# Mutating a nanobody against a bacterial DUF4258 protein

Our target is a bacterial DUF4258 domain-containing protein: MAKKKEYFLTEHAKEEAIRRGIPLKLIDEVIQSPEQIVSTYSNRKIYQSRIEFDDKLYLVRIIVEETSPLTVITVYRTSNIKKYWSDEA

Our starting binder is this nanobody: QVQLQESGGGLVQAGGSLRLSCAASGSIVSDLEVGWYRQAPGKQRELVAVIFGGSTHYADSVKGRFTISRDNAKNTVYLQMDSLRPEDTAVYYCNAIDFGSGLAEYWGQGTQVTVSS

Computed backbone of the complex, before any changes:
């Protein structure tokens, strides 16, 4: 059986998903199978994947605290993929 | 409580078209994130298309052939499926998420689409 990550969206994250038009279905896909997980200087991680909306490619970025269950702090999407795409270390 | 009723499935020849309908009751469809999933026998359920606010997203396998749309007057979301292929054969499910009700999730019963060669 595939192990499903449990997570919780803060009220702020819900508001940002609505405002930016990022469906929960896609947030879930990124949480469950991120193309990249980028560490920050804090205890937060960024789960991110390239996703097409309206025939244009974006990077969906999900800021997460790795609590149990995971806490989604905020979400956004950006067309500036090069800026945030992690090259191999 | 939101209820979803799918319709429009059936048997169609390859190259044909079908339009699936997902009629919502209990909430205004424009306030919902609505998507279509499909599941073929022995395969994992996969996202086909989603509409939320002013944005749409399609799986690569259906891009250019399927169109998701919303008719607010009829409180219904549609999936127009053109240029159908045998590999599109599956049970199609409508799914809705209501951000206003704490991310409550609702599923339709599913409608069978069968594409013969």
């Amino acid at each position: 059986m595939a192990k499903k990550k449990e997570y919780f969206l803060t009220e702020h994250a819900k508001e940002e998903a609505i405002r930016r038009g990022i469906p929960l279905k896609l947030i879930d896909e990124v949480i469950q199978s991120p193309e990249q997980i980028v560490s920050t200087y804090s205890n937060r991680k960024i789960y991110q994947s390239r996703i097409e909306f309206d025939d244009k490619l974006y990077l969906v970025r999900i800021i997460v605290e790795e609590t149990s269950p995971l806490t989604v702090i905020t979400v956004y999407r950006t067309s500036n993929i090069k800026k945030y795409w992690s090259d191999e270390a | 409580q939101v209820q979803l009723q799918e319709s429009g499935g059936g048997l169609v020849q390859a190259g044909g078209s079908l339009r699936l309908s997902c009629a919502a009751s209990g909430s205004i469809v424009s306030d919902l994130e609505v998507g279509w999933y499909r599941q073929a026998p022995g395969k994992q359920r996969e996202l086909v298309a989603v509409i939320f606010g002013g944005s749409t997203h399609y799986a690569d396998s259906v891009k250019g052939r399927f169109t998701i749309s919303r008719d607010n007057a009829k409180n219904t979301v549609y999936l127009q499926m053109d240029s159908l292929r045998p590999e599109d054969t599956a049970v199609y499910y409508c799914n809705a998420i209501d951000f206003g009700s704490g991310l409550a999730e609702y599923w339709g019963q599913g409608t069978q689409v069968t594409v013969s060669s």

Let's look at the site, numbering each chain sequentially rather than by an antibody scheme. A target helix bearing Lys14, Ala17 and Ile18 leads through a loop, Gly21 to Pro23, into another helix bearing Leu24, Lys25 and Leu26. Nearby are the strand residues Ile51, Glu52 and Arg77, and Asp54 in a loop.

The nanobody's CDR2 covers the Pro23 loop and reaches toward the strands, CDR3 lies against the helices, and Glu33 in CDR1 meets target Lys25. Every structure and binding effect here comes from calculation, not experiment. We compare each candidate with the incumbent, the best design so far.

## L103R

We begin in CDR3 with L103R, which is predicted to weaken binding sharply. Binder Leu103 rests against target Lys14 and Leu24, and with arginine the complex cannot be modelled reliably. A positive charge plausibly suits neither the lysine nor its nonpolar neighbor. We keep leucine.

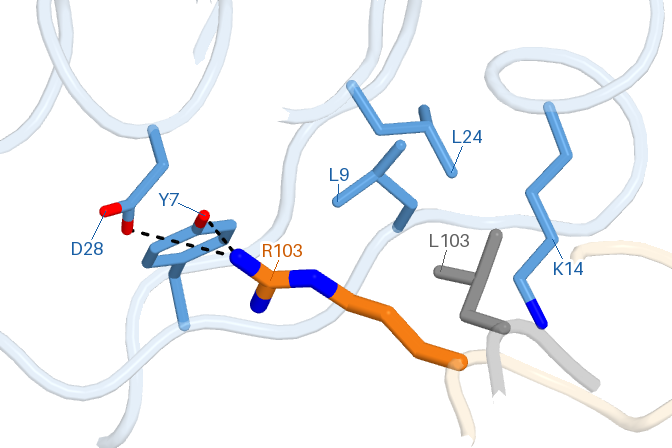
L103R near target Lys14 and Leu24, with the old side chain gray, the new one orange and target residues blue. Only one of the repeated predictions is pictured each time, with dashes for its possible hydrogen bonds; only those that persist from model to model count as bonds in the text.

## F99N

Also in CDR3, F99N leaves predicted binding about the same. Binder Phe99 covers target Ala17, Ile18 and Leu24, while the smaller, polar asparagine reaches only Ile18. Contacts shift elsewhere too, including a new one between binder Leu47 and target Glu29, and these may compensate. The incumbent stays.

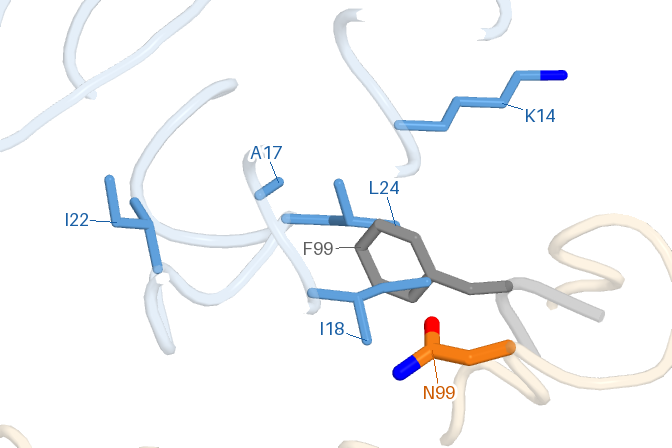
F99N beside target Ala17, Ile18 and Leu24.

## H57Y

Now to CDR2, where H57Y is predicted to strengthen binding. Binder His57 leans on target Leu26 and hydrogen-bonds to the backbone of Glu52. Tyrosine gives up that bond but touches both Leu26 and Ile51, so broader nonpolar contact may be the benefit. Meanwhile, binder Ser55 switches its hydrogen bond from target Arg77 to Asp54. This candidate becomes the incumbent.

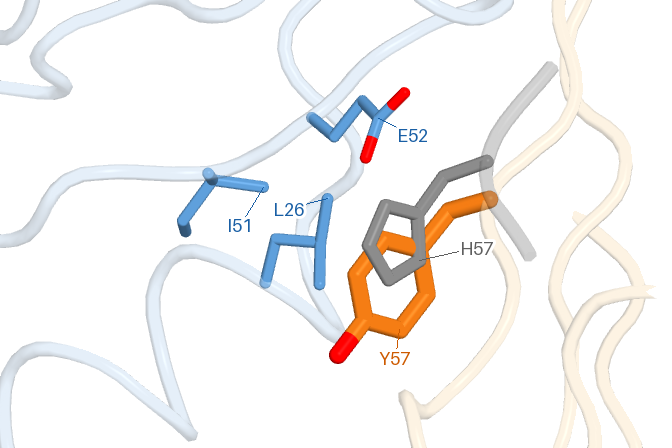
H57Y with target Leu26, Ile51 and Glu52.

## F52H

With F52H in CDR2, we get weaker predicted binding. In the incumbent, binder Phe52 sits on target Gly21 and Pro23; the histidine candidate yields no dependable arrangement. This stretch of loop probably prefers a greasy surface to a polar ring, and we retain Phe52.

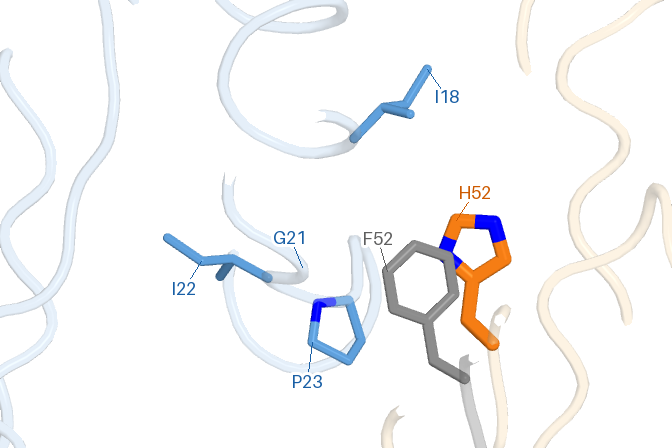
F52H by target Gly21, Ile22 and Pro23.

## D31I

In CDR1, D31I is expected to strengthen binding. Yet neither aspartate nor isoleucine touches the target consistently. Elsewhere, binder Phe52 picks up target Ile18 and binder Phe99 picks up Ala17, while some other contacts fade. The effect may be indirect, since the contacts offer no clear cause. We carry Ile31 forward alongside Tyr57.

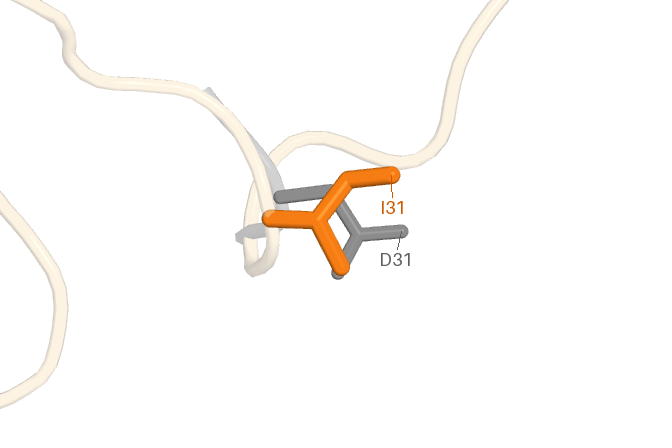
D31I, with no target residue near enough to draw.

## F52Y and G54P

Together, the CDR2 mutations F52Y and G54P are predicted to weaken binding greatly. Binder Phe52 now spans target Ala17, Ile18 and Gly21 through Pro23, while binder Gly54 only grazes target Asp54. The candidate has no trustworthy bound structure. Tyrosine's hydroxyl could be awkward to bury, or proline could distort the loop, and we cannot separate the two. We take neither.

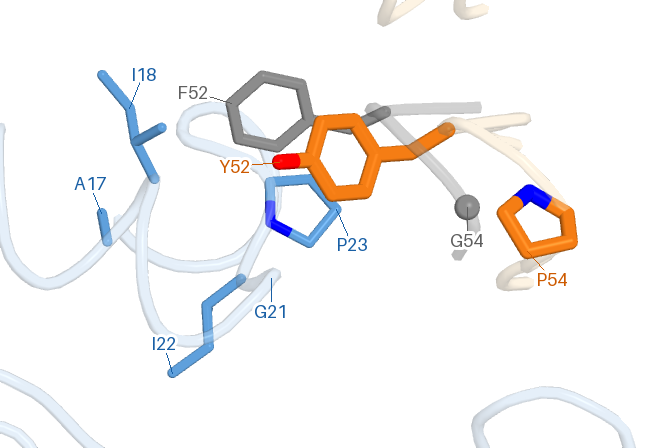
F52Y and G54P with target Ala17, Ile18 and Gly21 through Pro23.

## Y57F and F99V

Pairing Y57F in CDR2 with F99V in CDR3 brings a large predicted loss of binding. Binder Phe57 keeps tyrosine's contacts with target Leu26 and Ile51. Binder Val99 holds only Ile18, letting go of Lys14, Ala17 and Leu24. It is tempting to blame valine, but asparagine also reached only Ile18 and was tolerated in an earlier background. The cause remains open, and the incumbent stands.

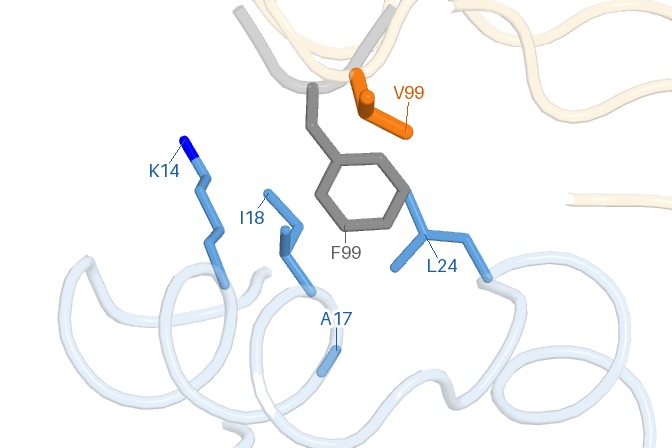
F99V facing target Lys14, Ala17, Ile18 and Leu24.

## G54R

G54R makes little difference to predicted binding. You might expect binder Arg54 to pair with target Asp54, but like glycine, it scarcely reaches it. Nearby, binder Ser55 gains a hydrogen bond to the target Gly21 backbone, while binder Asp60 comes close to the similarly charged target Glu52. These changes may offset each other. We stay with glycine.

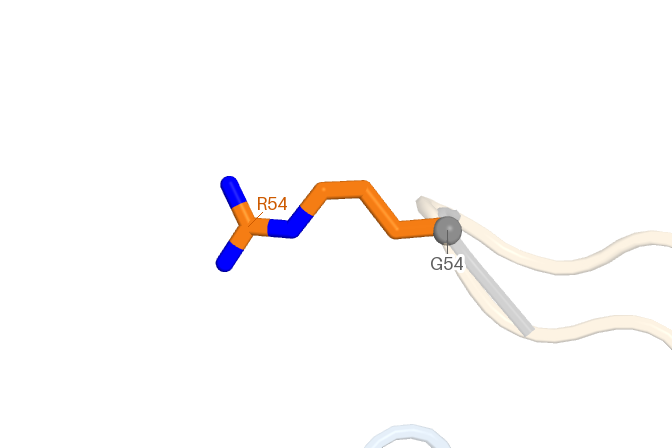
G54R, with no target residue within drawing range.

## A104R

Back in CDR3, predicted binding is essentially unchanged by A104R. Neither side chain makes lasting contact with the target, which probably explains why this charge is tolerated right next to Leu103. Ala104 remains.

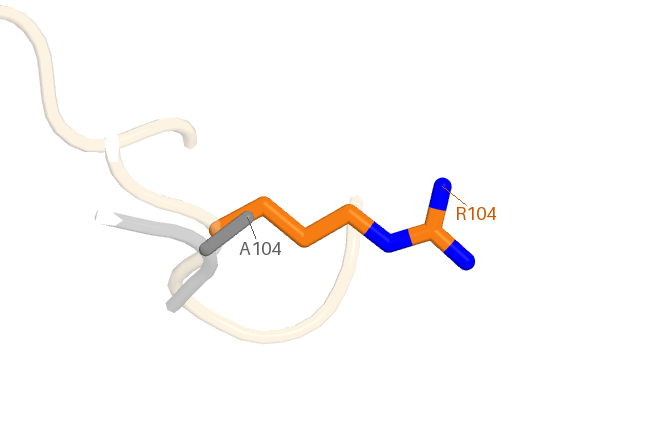
A104R, with no target residue close enough to show.

## F52L and G54R

Combining F52L with G54R is predicted to strengthen binding. Binder Leu52 gives up the ring's reach to target Ala17 and Ile18 but keeps Gly21, Ile22 and Pro23, and binder Ser55 now settles against Gly21. Arg54 still only brushes target Asp54.

Because G54R alone was neutral, we can suspect leucine, perhaps through a better fit to the loop, although the two could cooperate. Both enter the incumbent.

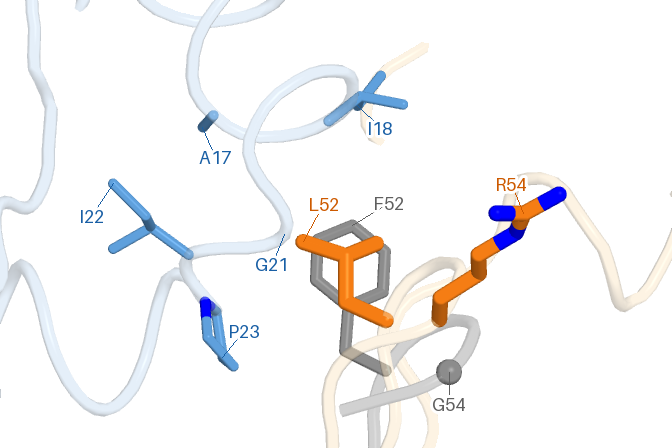
F52L and G54R beside target Ala17, Ile18 and Gly21 through Pro23.

## Y57H

Y57H restores the original residue, and it strengthens predicted binding. Binder His57 drops target Ile51, keeps Leu26 and recovers its hydrogen bond to the Glu52 backbone.

Notice that the opposite mutation was also favored. Positions 31, 52 and 54 have changed since then, so the preference here seems to depend on the rest of the binder. The incumbent now carries histidine.

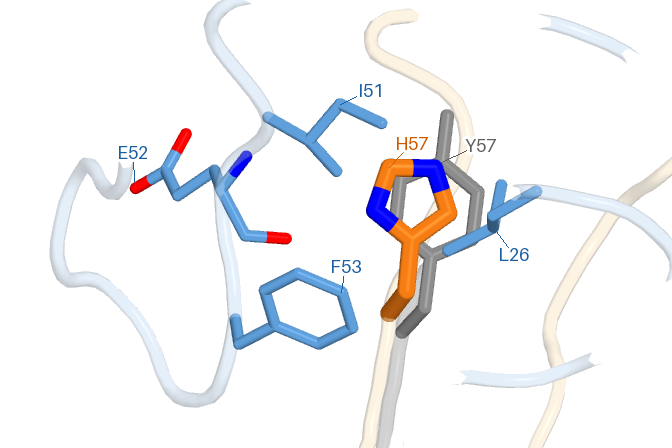
Y57H among target Leu26, Ile51, Glu52 and Phe53.

## L52V

Binding is predicted to weaken substantially with L52V. Binder Val52 still touches target Gly21 and Pro23 but loses Ile22, and binder Phe99 loses target Lys14 and Ala17. Valine is nonpolar, but it is probably too short, or branched too near the backbone, to replace leucine. Leu52 stays.

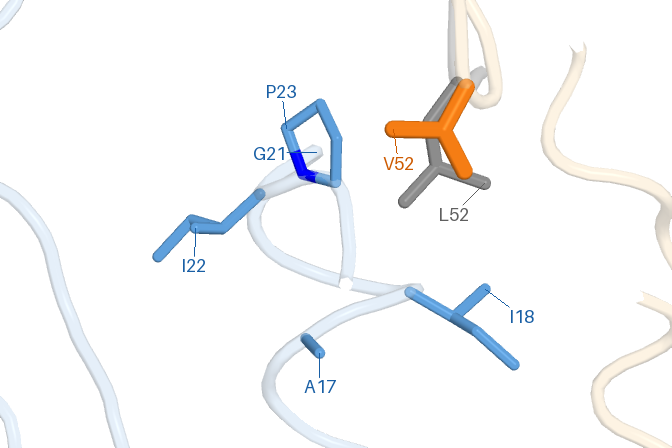
L52V against target Gly21, Ile22 and Pro23.

## G53S

For G53S in CDR2, the prediction is roughly unchanged binding. Binder Gly53 has no regular partner, whereas serine hydrogen-bonds to the target Ile18 backbone, and binder Ile31 also reaches Ile18. In exchange, binder Ser55 loses its bond to Gly21, and binder Phe99 loses Ala17 and Leu24. Gains and losses appear to cancel, so we keep Gly53.

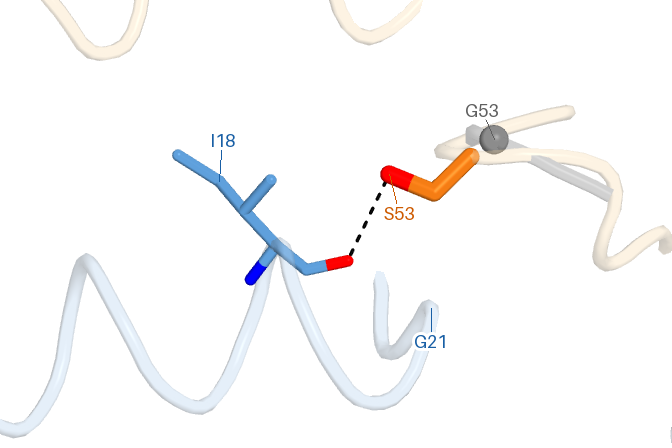
G53S near target Ile18 and Gly21.

## S55H

S55H, further along CDR2, is expected to weaken binding. Binder Ser55 nestles against target Gly21, hydrogen-bonding to its backbone and to Arg77. Histidine touches both residues and bonds to Asp54 and Arg77, but loses the backbone bond. Despite its new partner, the larger ring may fit this space less well. We retain serine.

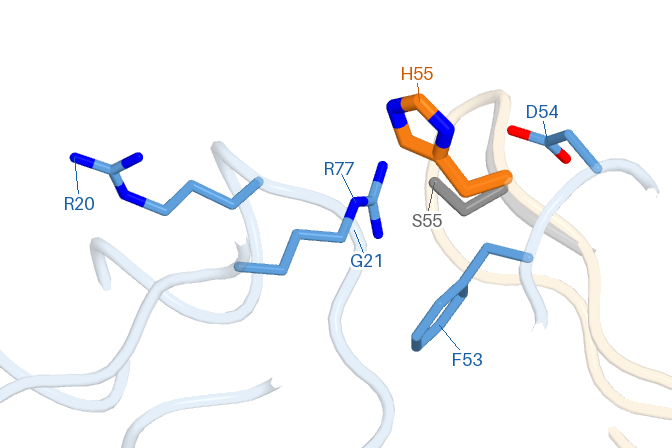
S55H with target Gly21, Asp54 and Arg77.

## V50N

At the start of CDR2, V50N produces a steep drop in predicted binding. Binder Val50 lies against target Pro23, and with asparagine no convincing complex emerges. A likely reason is that proline's ring offers the polar amide no hydrogen-bonding partner. Val50 stays.

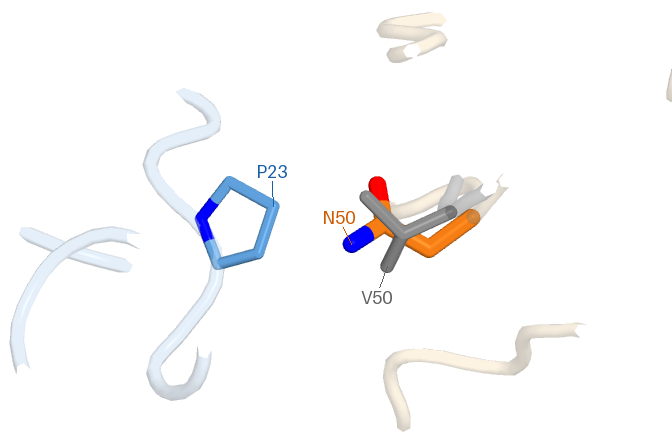
V50N beside target Pro23, with the candidate overlaid on the incumbent's pose.

## R54F

R54F neither strengthens nor weakens predicted binding appreciably. Like arginine, binder Phe54 hardly meets target Asp54. That suggests the positive charge was not essential to the earlier paired gain. We leave Arg54 in place.

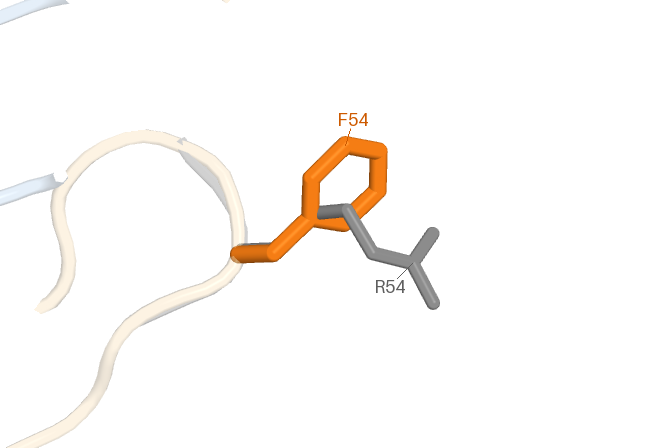
R54F, with no target residue near enough to display.

## The resulting design

Our best design carries D31I, F52L and G54R, with position 57 back at histidine: QVQLQESGGGLVQAGGSLRLSCAASGSIVSILEVGWYRQAPGKQRELVAVILGRSTHYADSVKGRFTISRDNAKNTVYLQMDSLRPEDTAVYYCNAIDFGSGLAEYWGQGTQVTVSS

It is predicted to bind far more strongly than the starting nanobody, and its interface is modelled with confidence.

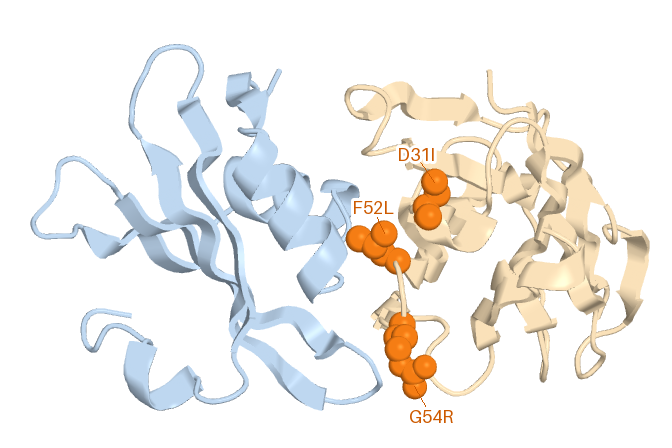
The whole complex, with the target pale blue, the binder pale orange and side chains differing from the start as orange spheres.

## What this target wants

The predictions favor nonpolar side chains of the right shape over target Gly21 to Pro23: valine at binder position 50 and leucine at 52. Against the helices, they favor leucine at 103, with Ile97 and Phe99 completing the nonpolar face, although position 99 tolerated asparagine once.

Around this core, they favor a small serine at 55, bonded to target Gly21 and Arg77, and, in this background, histidine at 57. The model also uses binder Glu33 against the Leu24 and Lys25 backbone, Tyr37 and Glu105 at Lys25, Thr56 at Asp54 and Lys63 at Glu52, though none was varied. Isoleucine is favored over aspartate at 31, apparently indirectly, while 53, 54 and 104 show some freedom.

The predictions argue against asparagine at 50, histidine or valine at 52, histidine at 55 and arginine at 103, and against the pairs F52Y with G54P and Y57F with F99V. Here, fit appears to matter more than simply adding contacts.